Fitting a nanobody to prefoldin subunit 2

A phenylalanine sits on a strand of our target, prefoldin subunit 2 from Ustilaginomycotina fungi, an aromatic ring among leucines and valines. Nearby are a helix, a loop bearing an arginine, and a glutamate on the neighboring strand. The binder is a nanobody of 118 residues, numbered sequentially along the chain rather than by an antibody scheme.

Target sequence: MALRIQQRRNELQTIVEKIGEIESDADEHRLVIKTLKEVHEREPDRTCFRLVGGVLVERTVKDVLGTLQTTMDGLNKVLVELAKQYKARESELLEMQRELDA

Starting nanobody: QVQLQESGGGLVQAGGSLRLSCAGSGRTSSIYIMAWFRQAPGKEREFVSSIRLSSGTTVYRDSVKGRFTIARDNAANAVYLQMNSLKPEDTAVYYCAAVDRVVMLAYWGQGTQVTVSS

Predicted complex (target, then binder):
């Protein structure tokens, strides 16, 4: 019982850490997307760069914005899934603690 | 805004050398990479070399390694491309580019013609 409770705590901590990483990444994407939307309204074909192996590859604001929006959608889906996993594990831990305290 | 002005292009014999200069002015504080690109007639513009302004780290297209050297002068907001052992395939308009760190937006110069003859 005590070992299983500690295993569940460790699993919850891992999920929390992953959620934090994903939320930070999503926030960074949100700020960049806001800036690029402003540029896109005026200059959708303006050059951006992507680094590929240290080499600068030409892209457009329109292309980069589309890619970032897709990535942002993916990050949000991962956050929803991690929140579901956290809630399930937390409920299991609380039940295990009630059993121990009884 | 960042403004870039290239200079130093011209006509040179194969095996010869040229030194290109690119001077930047305006709001340069967000610029962290300066680079050279080139475009030959009928071809897409291609990467030649870059330098990170903070570290001096350089990157070169494979076909120019050992022949071209990029250097910076941060006090002058300038970058240089020393081109040695020039070949006819190096003939192109050479463009200076500056890269904004936040969203990787590009600023371009007007270009300078480099022509390498046999």
């Amino acid at each position: 019982m005590a070992l299983r409770i500690q295993q569940r705590r460790n699993e919850l901590q891992t999920i929390v850490e992953k959620i934090g990483e994903i939320e930070s990444d999503a926030d960074e994407h949100r700020l960049v997307i806001k800036t690029l939307k402003e540029v896109h309204e005026r200059e959708p074909d303006r050059t951006c760069f992507r680094l590929v192996g240290g080499v600068l590859v030409e892209r457009t604001v329109k292309d980069v914005l589309g890619t970032l929006q897709t990535t942002m959608d993916g990050l949000n889906k991962v956050l929803v899934e991690l929140a579901k996993q956290y809630k399930a594990r937390e409920s299991e831990l609380l039940e295990m603690q009630r059993e121990l305290d009884a | 805004q960042v403004q870039l002005q290239e200079s130093g292009g011209g006509l040179v014999q194969a095996g010869g050398s040229l030194r290109l200069s690119c001077a930047g002015s305006g709001r340069t504080s967000s610029i962290y990479i300066m680079a050279w690109f080139r475009q030959a007639p009928g071809k897409e513009r291609e990467f030649v070399s870059s330098i990170r302004l903070s570290s001096g780290t350089t990157v070169y297209r494979d076909s120019v390694k050992g022949r071209f050297t990029i250097a910076r002068d941060n006090a002058a907001n300038a970058v240089y491309l020393q081109m040695n052992s020039l070949k006819p395939e190096d003939t192109a308009v050479y463009y200076c580019a500056a890269v904004d760190r936040v969203v990787m937006l590009a600023y371009w110069g007007q270009g300078t013609q480099v022509t390498v003859s046999s």

All structures and outcomes here are computed by a prediction model, and real binding may differ. Every replacement is made in the binder, and each design is built on and compared with the best so far, called the reference. The first reference is the starting nanobody, which the model cannot place reliably on the target.

What does A35V, a slightly larger hydrophobic residue at the end of CDR1, do? Result: predicted binding is weaker. Neither version has a trustworthy position on the target, so no contact explains the difference. Alanine stays.

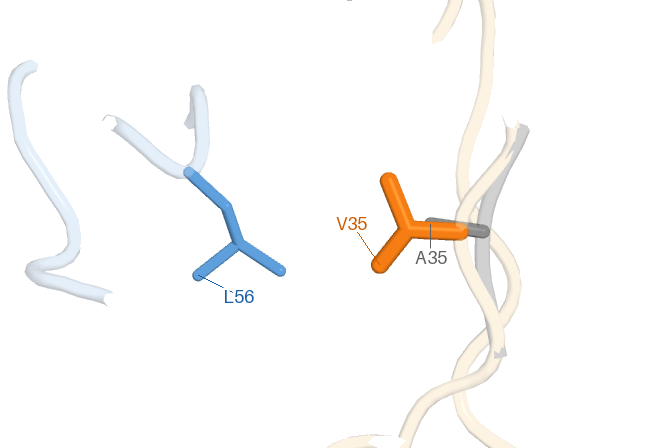
A35V near target L56, with the old binder laid onto the new pose, the old side chain in gray, the new one in orange and target residues in blue. Only one of the repeated predictions is pictured each time, with dashes for its possible hydrogen bonds; only those that persist from model to model count as bonds in the text.

How does an aromatic ring in CDR3 fare, with A106Y? Result: the design comes out behind in the prediction. Tyrosine offers much more surface than alanine, but the binding arrangement remains uncertain, and we cannot tell what the ring meets.

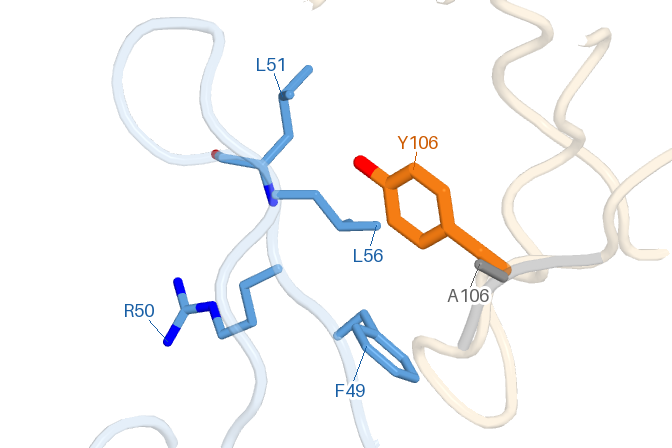
A106Y with target F49, R50, L51 and L56, the old binder laid onto the new pose.

What if CDR3 takes A97V+V103P+Y107P? Result: this is a poorer predicted binder. Prolines restrict the backbone and remove amide hydrogens that could form hydrogen bonds. With no reliable complex before or after, however, we cannot pin the loss on any one replacement.

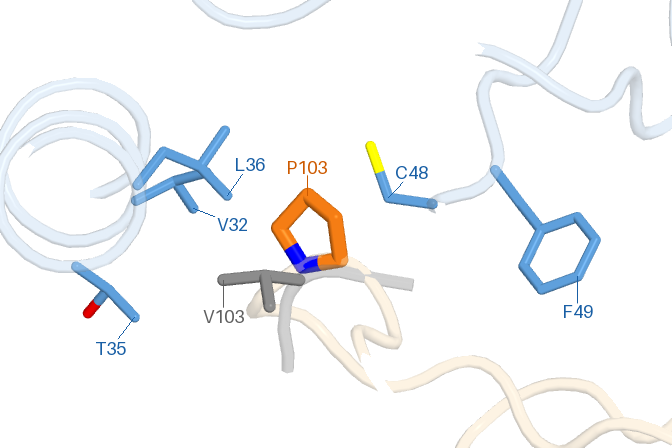
V103P with target V32, T35, L36, C48 and F49.

And L105E+A106V, which puts a charge and a branched side chain next to each other in CDR3? Result: predicted binding is weaker. The model still cannot settle on a placement, so contacts offer no explanation. The starting nanobody remains the reference.

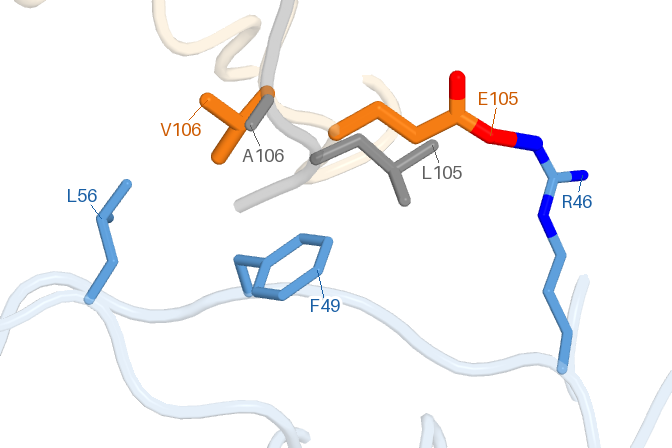
L105E+A106V with target R46, F49 and L56, the old binder laid onto the new pose.

What follows from S54G+V103T, in CDR2 and CDR3 respectively? Result: the design comes out ahead in the prediction and becomes the reference. A credible complex now appears, with binder T103 resting against T35 and L36 of the target helix. Threonine keeps the branched shape of valine and adds a hydroxyl, which may suit this partly polar spot. Binder G54 makes no consistent contact, though it could act through loop flexibility, so the credit belongs to the pair.

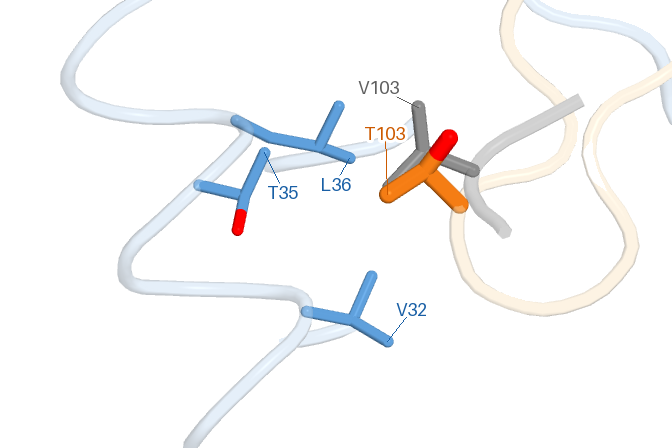
V103T with target V32, T35 and L36.

How do three larger side chains fare, with S50Q+V59Q in CDR2 and V99W in CDR3? Result: predicted binding is much weaker. In the reference, binder V99 lies against target F49 and L56, binder V59 meets target G54, and binder S50 grazes target G54 and L56. After the replacements, the model loses its grip on the complex. Crowding along the target's strands is plausible, but we cannot say which residue causes it.

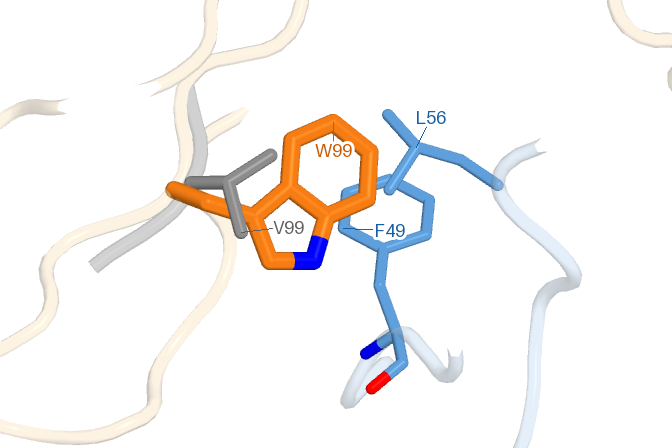
V99W with target F49 and L56, the variant laid onto the earlier design's pose.

What happens when A106G removes a single methyl group from CDR3? Result: this is a better predicted binder, and the new reference. The alanine touched target T47 and F49 and made backbone hydrogen bonds to target R46 and T47. Glycine keeps only the backbone pairing with T47. Elsewhere, binder I33 gains contact with target L51, while binder F37 loses contact with target E58. Perhaps glycine lets the loop settle more comfortably against the strand. Notice that a residue can touch less and still improve the prediction.

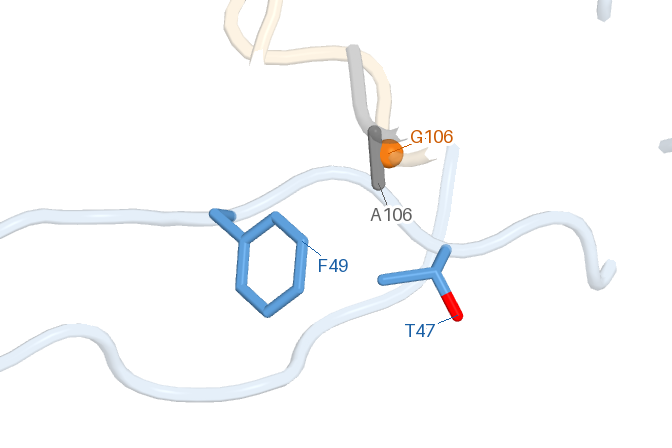
A106G with target T47 and F49.

Where does V99L+T103V+G106A, all in CDR3, leave us? Result: the design falls far behind in the prediction. Binder V99 had contacted target F49 and L56, T103 had met target T35, and G106 had paired with target T47. Now no placement is dependable. Two of these replacements undo earlier ones, so the longer leucine at 99 cannot be blamed alone.

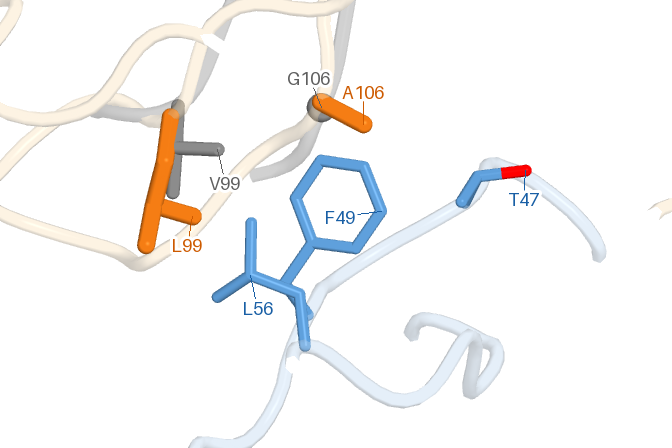
V99L+G106A with target T47, F49 and L56.

What about V59Y in CDR2 together with G106T in CDR3? Result: this is a much poorer predicted binder. The reference has binder V59 brushing target G54 and V55, and binder G106 bonded to the backbone of target T47, whereas the variant has no reliable arrangement. A branched threonine may fit badly where glycine outdid alanine, although the bulky tyrosine could also contribute.

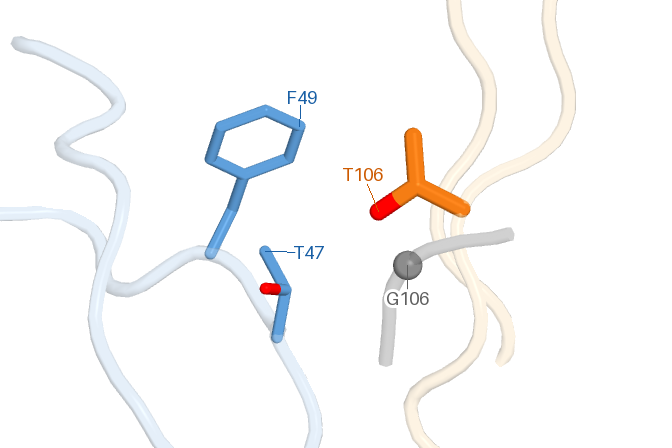
G106T with target T47 and F49.

How does CDR3 respond to V99L+T103V+L105E? Result: predicted binding is far weaker, and the complex becomes uncertain. Besides altering the contacts of V99 and T103, this design replaces binder L105, which nestles among target L36, V39, R46 and C48. Glutamate might seem a partner for the arginine, but most of that pocket is nonpolar, and burying a charge is costly. That remains an inference, since V99L+T103V also appeared in an earlier large loss.

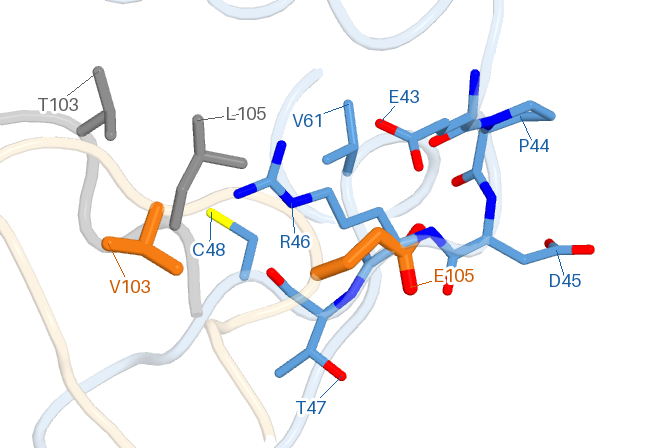
T103V+L105E with target residues E43 through C48 and V61, the variant laid onto the earlier design's pose.

What do we get from T103S+L105F+Y107H, again in CDR3? Result: the design comes out far behind in the prediction. Serine drops a methyl group from the residue facing target T35, phenylalanine brings a rigid ring to the leucine's pocket, and histidine replaces a tyrosine that only skimmed target R46. No credible placement survives. The pocket may care about shape as well as hydrophobicity, but the three effects are entangled.

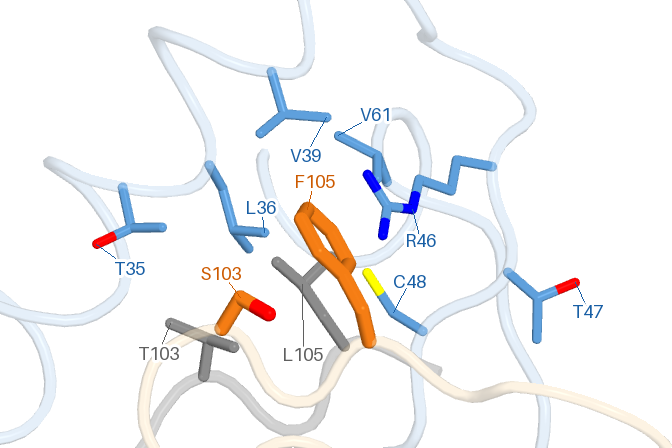
T103S+L105F with target T35, L36, V39, R46, T47, C48 and V61.

What is the effect of V59P in CDR2 with Y107R in CDR3? Result: predicted binding is about the same, and the reference stands. Proline keeps a light touch on target G54 and loses the one on V55. Binder R107 brings a positive charge close to target R46, which should be unfavorable, yet no net penalty shows. Both positions may be peripheral enough to tolerate these changes.

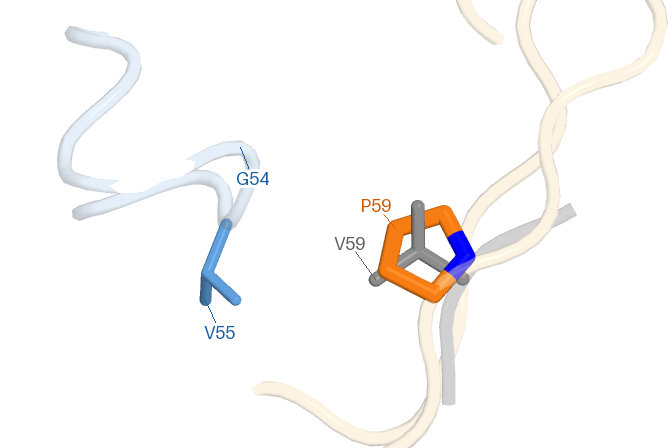
V59P with target G54 and V55.

Now consider T103L+G106D: which way does it go? Result: it is a far poorer predicted binder, with no dependable position on the target. Leucine enlarges the residue that met target T35, and aspartate puts a charged side chain where glycine paired with target T47. Either could disturb the way CDR3 lies between helix and strand.

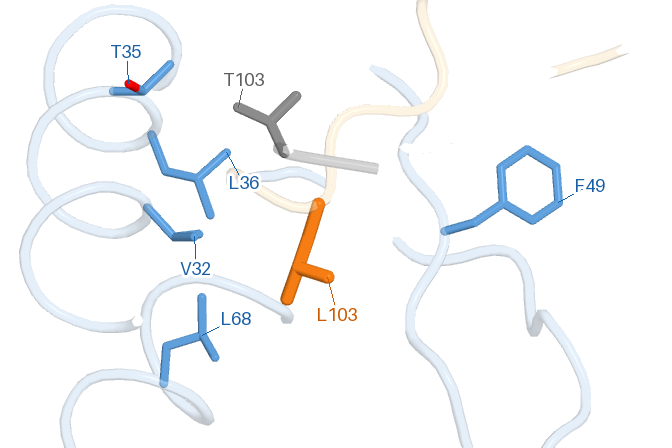
T103L with target V32, T35, L36, F49 and L68.

What does a negative charge alone do in CDR3, with V102E? Result: the design comes out about level in the prediction and is not kept. Valine and glutamate both make only glancing contact with target V32. This suggests that binder position 102 lies at the rim, where a charge can remain in water.

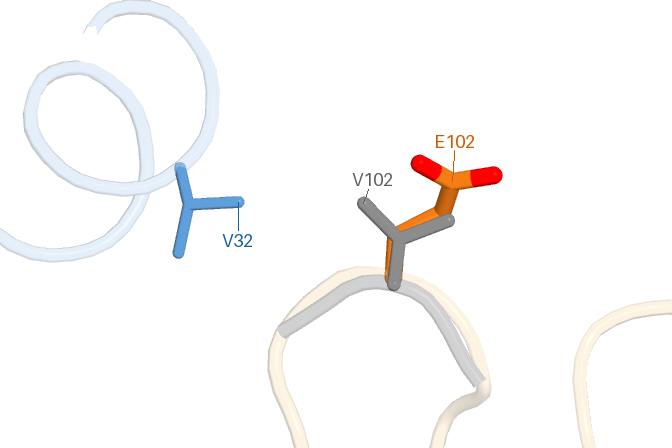
V102E with target V32.

And S30G in CDR1 combined with D100E+V102R in CDR3? Result: predicted binding is stronger, and all three replacements enter the reference. The contacts do not explain why. Binder positions 30 and 100 have no lasting contact before or after, and R102 grazes target V32 just as valine did. Loop shape or overall charge could matter, but no single replacement can claim the gain.

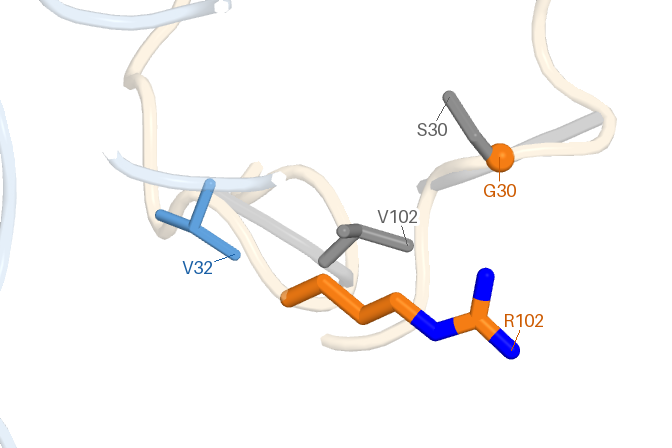
S30G+V102R with target V32.

What comes of larger aromatic residues in CDR3, with M104Y+Y107W? Result: predicted binding is essentially unchanged, so the reference stays. Like the methionine, binder Y104 pairs its backbone with target F49 and lies against F49 and L51, and it also reaches L56. Binder W107 leans more fully on target R46 than tyrosine did. The rings are accommodated, but the added contact brings no evident benefit.

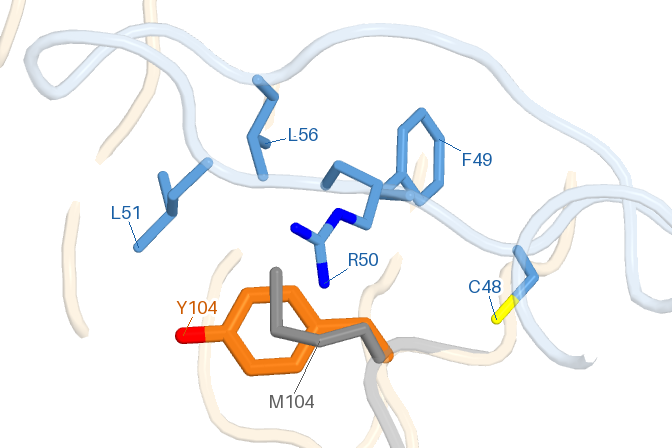
M104Y with target C48, F49, R50, L51 and L56.

How does L105T+Y107D, a more polar pair in CDR3, compare? Result: it comes out behind in the prediction. Binder D107 forms a salt bridge with target R46, but T105, while touching target R46 and C48, loses the leucine's reach to L36 and V39. Other contacts go too: binder A97 with target F49, V99 with L56, and T103 with T35. The salt bridge apparently cannot make up for the looser hydrophobic fit.

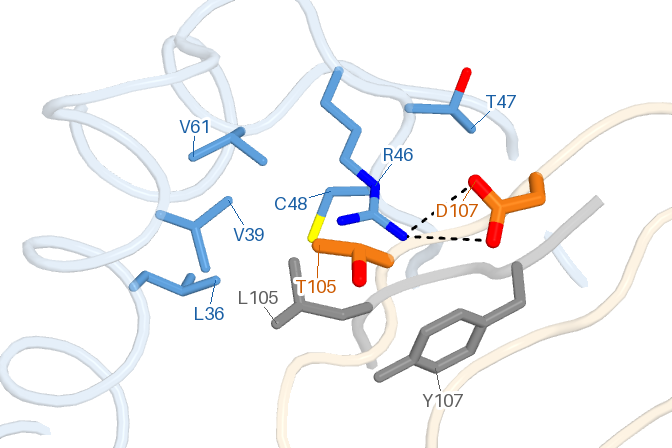
L105T+Y107D with target L36, V39, R46, T47, C48 and V61.

The best design overall carries S30G+S54G+D100E+V102R+V103T+A106G. It is a far better predicted binder than the starting nanobody, although the model is only moderately confident of its interface.

Final nanobody: QVQLQESGGGLVQAGGSLRLSCAGSGRTSGIYIMAWFRQAPGKEREFVSSIRLGSGTTVYRDSVKGRFTIARDNAANAVYLQMNSLKPEDTAVYYCAAVERRTMLGYWGQGTQVTVSS

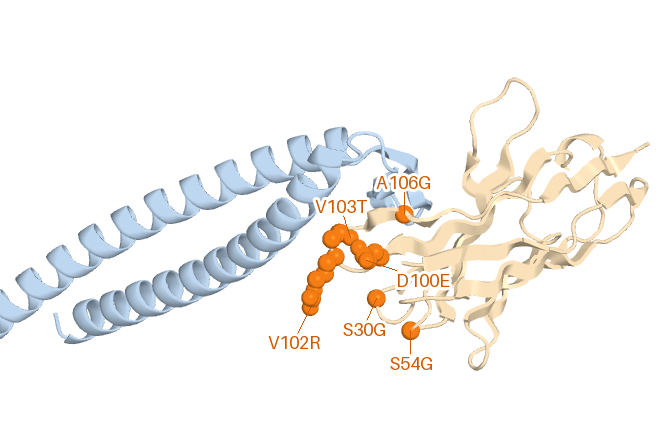
The whole final complex, with the target in pale blue, the binder in pale orange and the side chains that differ from the start as orange spheres.

What, then, does this target want? The predictions favor a hydrophobic cover over its strands, centered on F49 and L56. Binder A97, V99 and M104 meet target F49, binder I33 covers L51 and L56, and the framework residues F37 and F47 add aromatic contact with F49, V55 and L56 between them. Binder W108 hydrogen-bonds to target T47 and lies against F49 and E58, while binder R45 forms a salt bridge with that glutamate.

Along CDR3, the predictions favor backbone pairing from binder 104 to target F49 and from binder 106 to target T47, with glycine at 106. Position 104 accepts methionine or, at least alongside W107, tyrosine. Facing the helix, the favored residues are threonine at 103 against target T35 and leucine at 105 against target L36 and V39. Positions 102 and 107 can tolerate charge.

The predictions count against bulk at 106, larger residues at 99, and polar or aromatic substitutes for leucine at 105, though most of that evidence comes from combined replacements. They favor keeping the close hydrophobic fit and backbone pairing over trading them for a salt bridge at the rim.